# Single substitutions in a nanobody directed at a cyanobacterial DUF2605 protein

Target, a DUF2605 domain-containing protein from Cyanophyceae: MINPYFPEPDLFSVRLGPLLGDYHYWLSRSRSLLEFEKIDFLDTQQQSDLLGRVHQTLSEVIAARSLFKATYGQIGIELNLLETWHDLVSECWQIMIQLRLGQSN

Starting nanobody (VHH): EVQLVESGGGLVQPGGSLTLSCAASGSLDKFALMAWYRQAPGKKRELVAGILPSGGTVYMDSVKGRFTISRDNAKNSVYLQMNSLRAEDTAVYYCAAQDYRSESNIDYWGQGTLVTVSS

The predicted pose of the binder on its target:
Amino acid sequence: MINPYFPEPDLFSVRLGPLLGDYHYWLSRSRSLLEFEKIDFLDTQQQSDLLGRVHQTLSEVIAARSLFKATYGQIGIELNLLETWHDLVSECWQIMIQLRLGQSN
Amino acid sequence: EVQLVESGGGLVQPGGSLTLSCAASGSLDKFALMAWYRQAPGKKRELVAGILPSGGTVYMDSVKGRFTISRDNAKNSVYLQMNSLRAEDTAVYYCAAQDYRSESNIDYWGQGTLVTVSS
């Protein structure tokens, strides 16, 4: 079941472990959507570019999450990097909402 | 076959600085993570710092603010700048890489370079 609303986390108030898990989940869903569906309001270049960014970011989140678990949470991740990941997740979430609204016909 | 070769280790006084280098035999693009680990005598190997394909970095809390990891994709190399060195930083330092297909394991290790911090 697709949740139409992604909660907007406050990065200063969210624990890193659950945040990385959320990013992993939403990026995985976004990769699947972009690989198997044509998004009518994106041209081919736009969708291909977004998929590439999702693929790379998902790989980074997986690596970071693995390090977080292996170090019992003793790693620090730069806030700017987290914000970059968050912005992409938000972009993907907005596309999922727009897709649902465009299909209401 | 991936080969990782470290260099730059040596003897340094407390408070000093040292730069470690790691040369990879091929493109860094195949790795989800490049990292430095270290192993002090009688201790387990531990993460020091990592660098991601985007250039984003992660650090163990014990080295944050003192150590900086960086990379040069054109030279297939990763570096560790170590400042404000302490006796507890004495260890063999290893370059490490995780393949994109590996979710939790370091797939490649260098042979290590010794850093000794002693007065």

The site comprised a helical surface from target Q56 to T71, an extended segment from Q74 to E78, and the helical residues L81 and W85. In the starting complex, binder L33 (CDR1) and L47 (framework) lay against target L67, while binder Y100 (CDR3) met target S59. Binder L52, P53 and S54 (CDR2) gathered around target E60, and binder residues 59 to 61 ran beside the extended segment.

All structures were computed, and every effect came from comparing modelled interfaces, with nothing measured. Residues are numbered sequentially along each chain, without an antibody scheme. Each design added one binder substitution to the incumbent, the best design up to that point, and was judged against it.

## CDR2 between the target helices and strand

V58L replaced a valine that only grazed target L67, G76 and I77. The design was a far better predicted binder and became the incumbent. Leucine settled against target I77, suggesting that its additional reach brought nonpolar surface to a patch for which valine was too short.

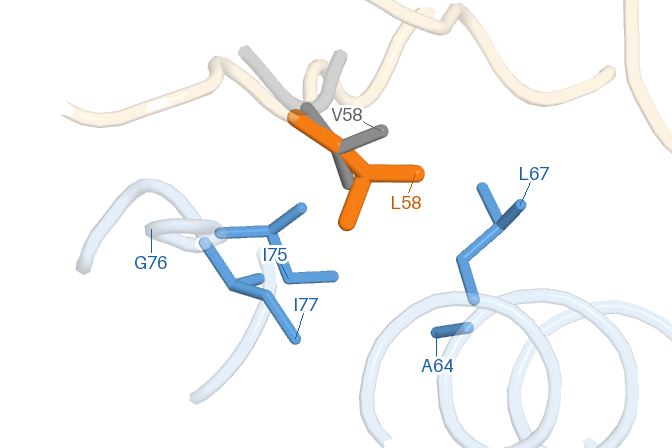
V58L, with the old side chain in gray, the new one in orange, and target A64, L67, I75, G76 and I77 in blue. In every panel, a dashed line is a polar contact in that particular model; the description keeps to bonds found in a majority of the models.

S54R exchanged a serine that held target E60 through both backbone and side-chain hydrogen bonds. The predicted effect was negative, and serine stayed. Arginine kept the backbone bond, lay against E60 in a salt bridge, and hydrogen-bonded to target T57. A long, flexible side chain may have paid more to be held in place than the compact hydroxyl did, despite its complementary charge.

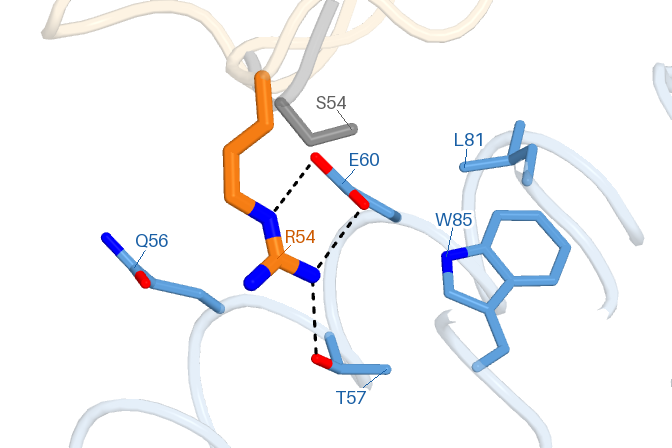
S54R with target Q56, T57, E60, L81 and W85.

G56A added a methyl group to a glycine lying at the edge of contact with target E78 and L81. It was predicted to weaken binding greatly and was dropped. The nanobody could no longer be placed reliably on the target, so any explanation is tentative: the loop may have needed glycine's small size or its backbone freedom.

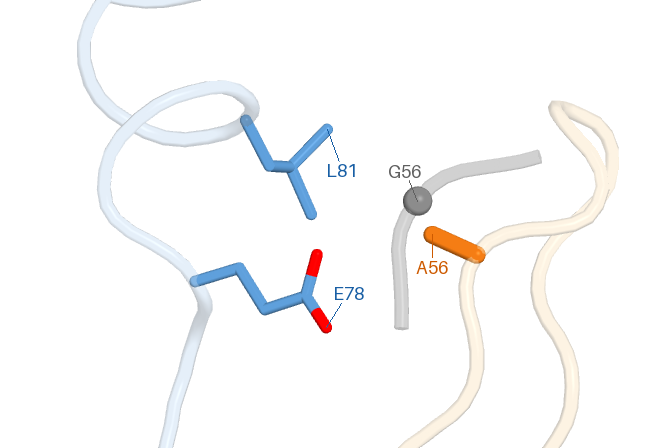
G56A with target E78 and L81.

L58Y put an aromatic ring in place of the leucine resting on target I77. This design was a much poorer predicted binder, and leucine was retained. No dependable bound arrangement emerged. Tyrosine was plausibly too bulky or rigid for the patch, and its hydroxyl may have lacked a partner.

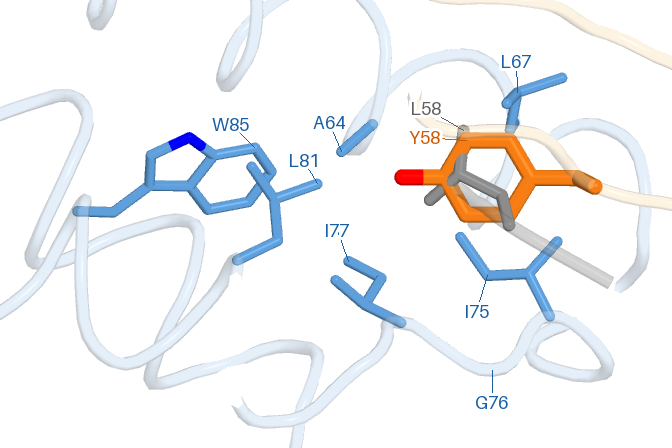
L58Y among target residues including L67, I77, L81 and W85.

G55H altered a glycine that had only marginal contact with target E78. Predicted binding was essentially unchanged, so the incumbent stood. Histidine found no consistent partner, as would be expected if it faced solvent. Elsewhere, binder L58 gained contact with target A64 and binder S104 formed a backbone hydrogen bond to target S66, without net benefit.

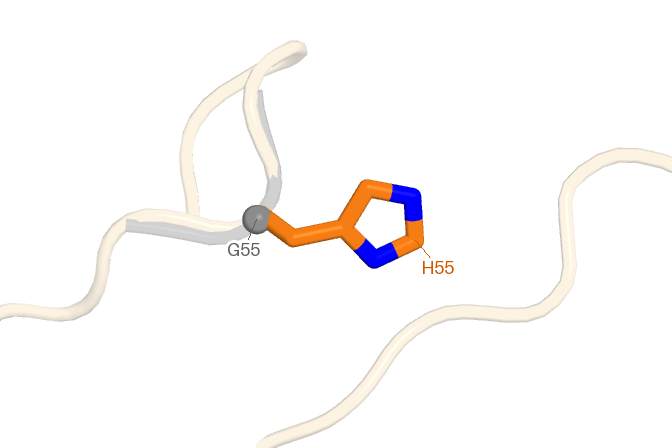
G55H, with no target residue near enough to be drawn.

Y59M changed a residue that engaged target G76 through a hydrogen bond between the two backbones. The predicted effect was positive, and the substitution was carried forward with V58L. Methionine preserved that bond, while binder T57 came against target E78 and binder L58 against target A64. The benefit may therefore have been indirect, with removal of the ring letting neighbouring residues sit closer.

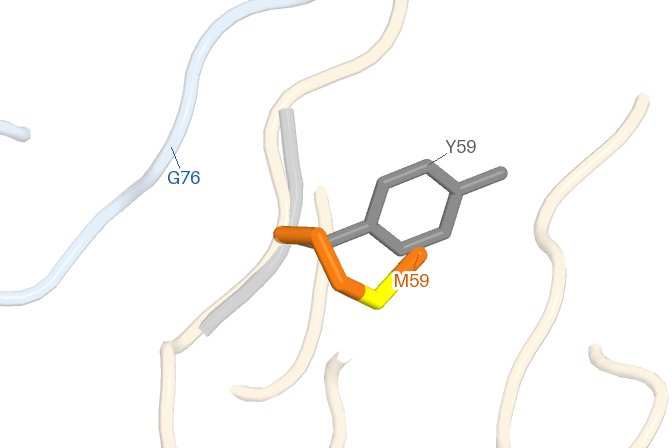
Y59M beside target G76.

L52I moved the branch point of a side chain that lay against target E60 and W85. The result was a far poorer predicted binder, which was not kept. Isoleucine retained both partners and added target L81, and binder L47 reached target I75, but binder S54 lost its side-chain hydrogen bond to E60. Isoleucine's particular shape may have disturbed this polar contact at a cost that extra packing could not repay.

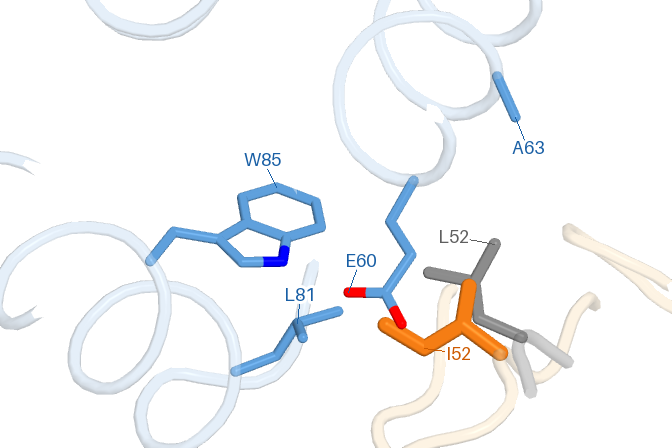
L52I with target E60, A63, L81 and W85.

G56P placed proline at the glycine that skirted target E78 and L81. The predicted effect was strongly negative, leaving the incumbent in place. As with alanine, the model gave no trustworthy placement of the binder. Proline both adds bulk and restricts the backbone, and either could have been responsible.

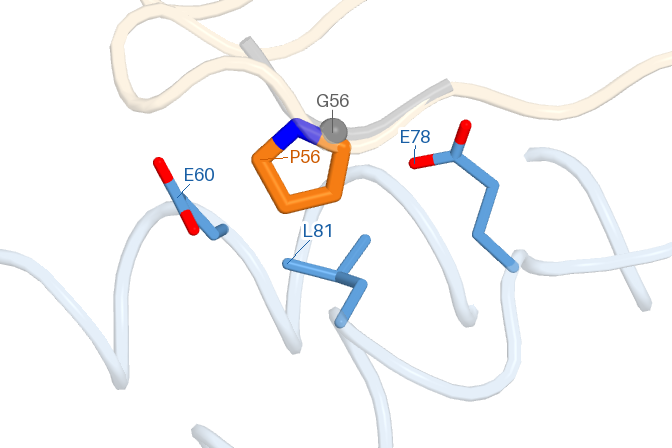
G56P laid onto the earlier design's pose, with target E60, E78 and L81.

## CDR3 and CDR1 at the helical face

Q98F replaced a CDR3 glutamine that lightly brushed target A63. It was predicted to weaken binding substantially, and glutamine was kept. Phenylalanine made no persistent contact with the target. The contacts did not explain so large a loss, although an effect on the shape of CDR3 was possible.

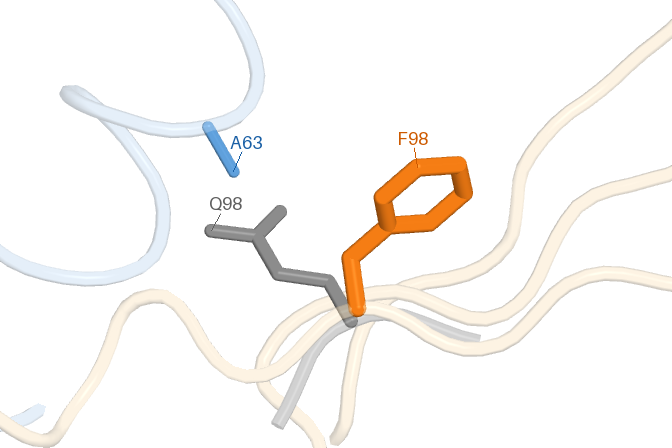
Q98F near target A63.

A32V enlarged a CDR1 alanine that scarcely reached target S59. The design was a better predicted binder and became the incumbent, now carrying A32V, V58L and Y59M. Valine made close contact with target S59 and A63. These small residues leave room on the helix surface, which the added methyl groups probably filled.

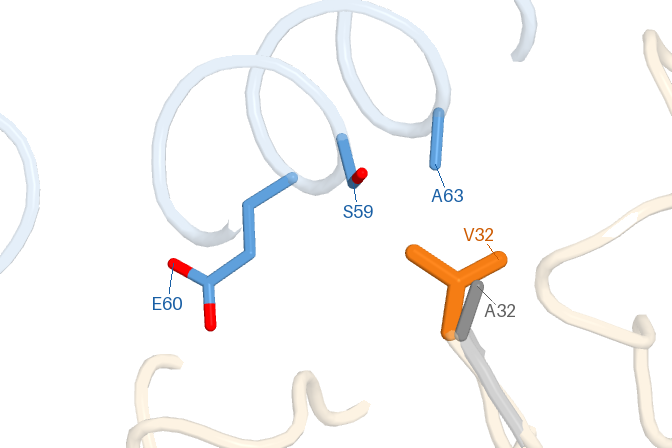
A32V with target S59, E60 and A63.

## CDR2 along the strand and adjoining loop

M59S shortened the binder residue whose main chain paired with that of target G76. The predicted effect was neutral, and methionine remained. Serine made the same backbone bond; binder L58 gained contact with target L67, while binder M60 lost contact with target I75. The similar results for such different side chains suggested that this position worked mainly through its backbone, with tyrosine's ring less easily accommodated.

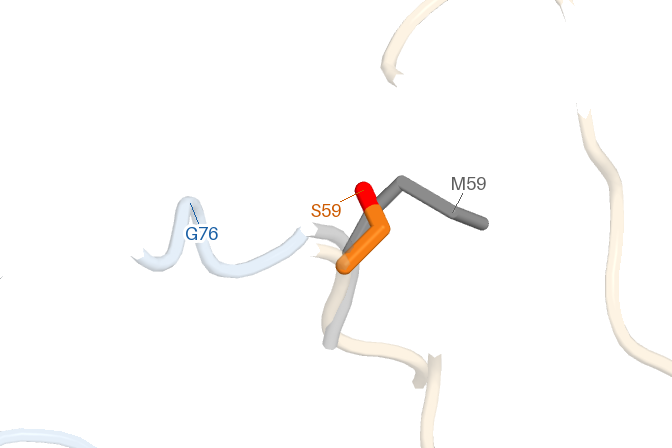
M59S beside target G76.

L58M substituted an unbranched nonpolar chain for the leucine contacting target I77. The design was neither a better nor a poorer predicted binder and was not adopted. Methionine spread across target A64, L67, I75 and I77. Touching more residues brought no advantage, perhaps because leucine already buried the useful part of the patch with a less flexible side chain.

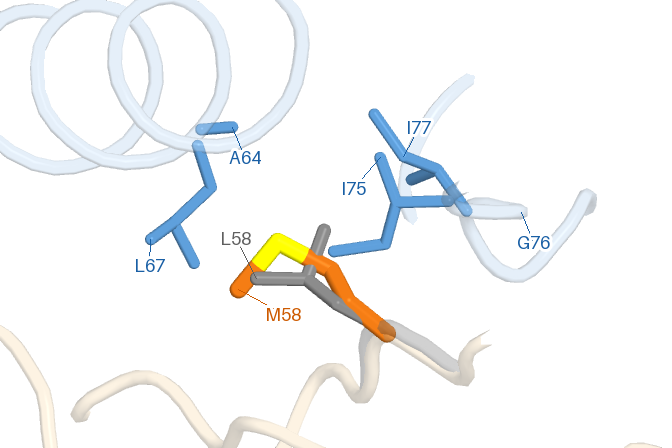
L58M with target A64, L67, I75, G76 and I77.

G56Q introduced a long polar side chain at the binder glycine bordering target E78 and L81. This was predicted to weaken binding sharply, and glycine was retained. Glutamine lay against L81, but binder T57 lost its backbone and side-chain hydrogen bonds to target E78, and binder L52 parted from target W85. Together with the alanine and proline results, this suggested that the loop could not take a side chain here and keep its fit.

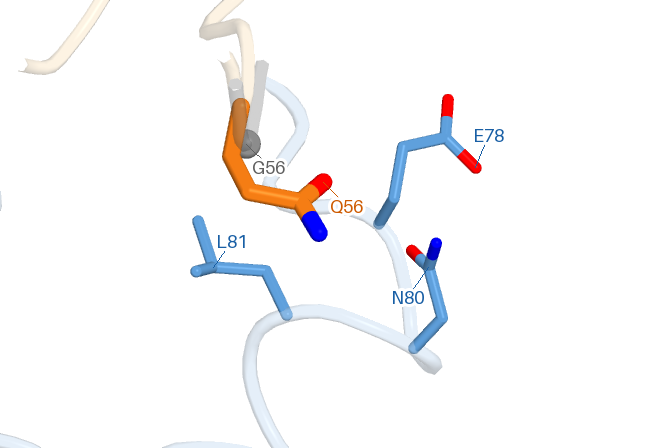
G56Q with target E78, N80 and L81.

G55A added a methyl group to the adjacent glycine, which made only glancing contact with target E78. Predicted binding stayed about the same, as the incumbent did not yield its place to this design. Alanine remained just as peripheral to E78. Like histidine, it was probably tolerated because position 55 lay outside the closely packed interface.

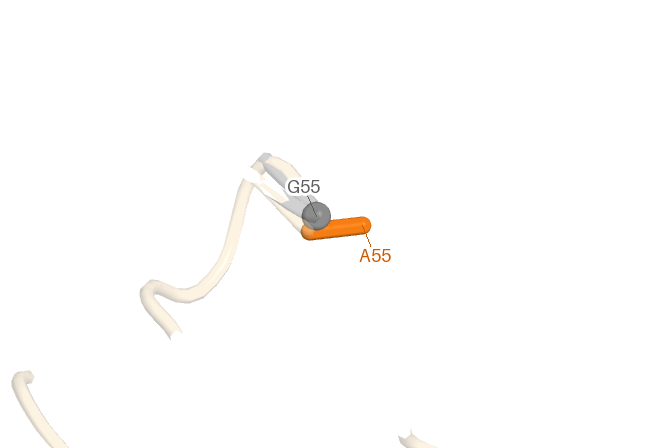
G55A, with no target residue within drawing range.

L58S exchanged the leucine on target I77 for a small polar residue. The predicted effect was large and negative, and the design was set aside. Its binding geometry was too uncertain for contacts to be assigned. Serine presumably lacked both the reach and the nonpolar surface that leucine and methionine supplied.

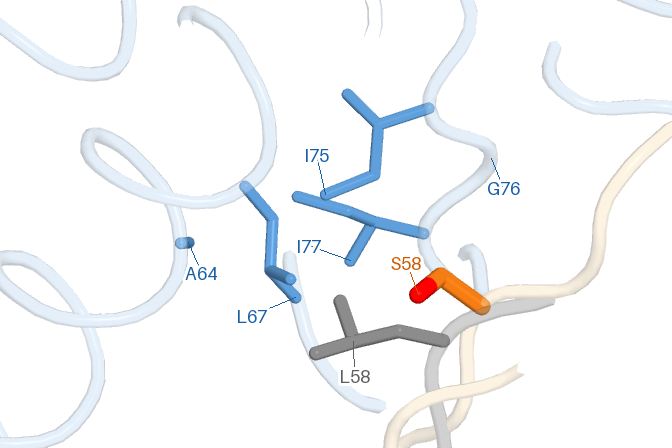
L58S with target A64, L67, I75, G76 and I77.

## CDR2 at target E60 and W85

L52V shortened the leucine that leaned on target E60 and W85. The design was a comparable predicted binder, and leucine stayed. Valine contacted target E60 and L81, and binder V32 also reached E60. Because valine and isoleucine both branch at the β-carbon, branching alone could not account for the isoleucine result. The difference may have been that valine spared the hydrogen bond from binder S54.

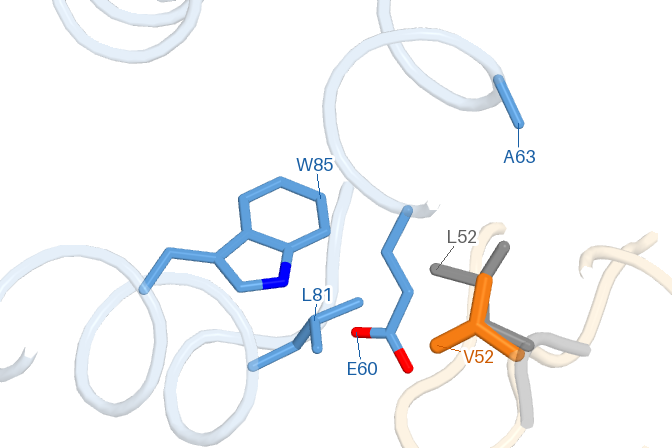
L52V with target E60, A63, L81 and W85.

## The interface as a whole

The best design combined A32V, V58L and Y59M. It was a far better predicted binder than the starting nanobody, and its interface was modelled with confidence.

Final nanobody: EVQLVESGGGLVQPGGSLTLSCAASGSLDKFVLMAWYRQAPGKKRELVAGILPSGGTLMMDSVKGRFTISRDNAKNSVYLQMNSLRAEDTAVYYCAAQDYRSESNIDYWGQGTLVTVSS

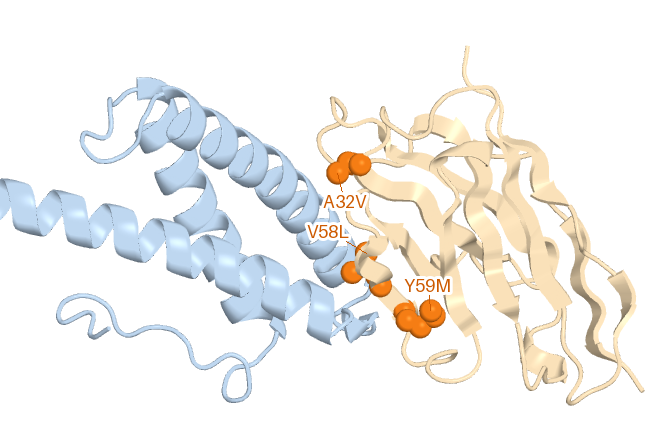
The final complex, with the target in pale blue, the binder in pale orange, and the side chains changed by A32V, V58L and Y59M as orange spheres.

The predictions favored an interface built around CDR2. Binder position 58 called for a medium-sized aliphatic side chain, leucine or methionine, against target I77, and position 32 did better with valine than alanine over target S59 and A63. Leucine or valine suited position 52. Polar anchoring came from binder S54 at target E60, binder T57 at target E78, and the backbones of binder residues 59 and 61 at target G76 and Q74. Methionine or serine was preferred to tyrosine at binder position 59. Binder L33, L47, P53, M60 and Y100 supplied further packing, although they, like T57 and D61, were never varied.

The predictions also favored keeping glycine at binder position 56, whereas position 55 accepted alanine or histidine. They disfavored valine, serine and tyrosine at 58, isoleucine at 52, arginine at 54 and phenylalanine at 98. Overall, they favored modest additions of nonpolar surface that left the existing hydrogen bonds intact.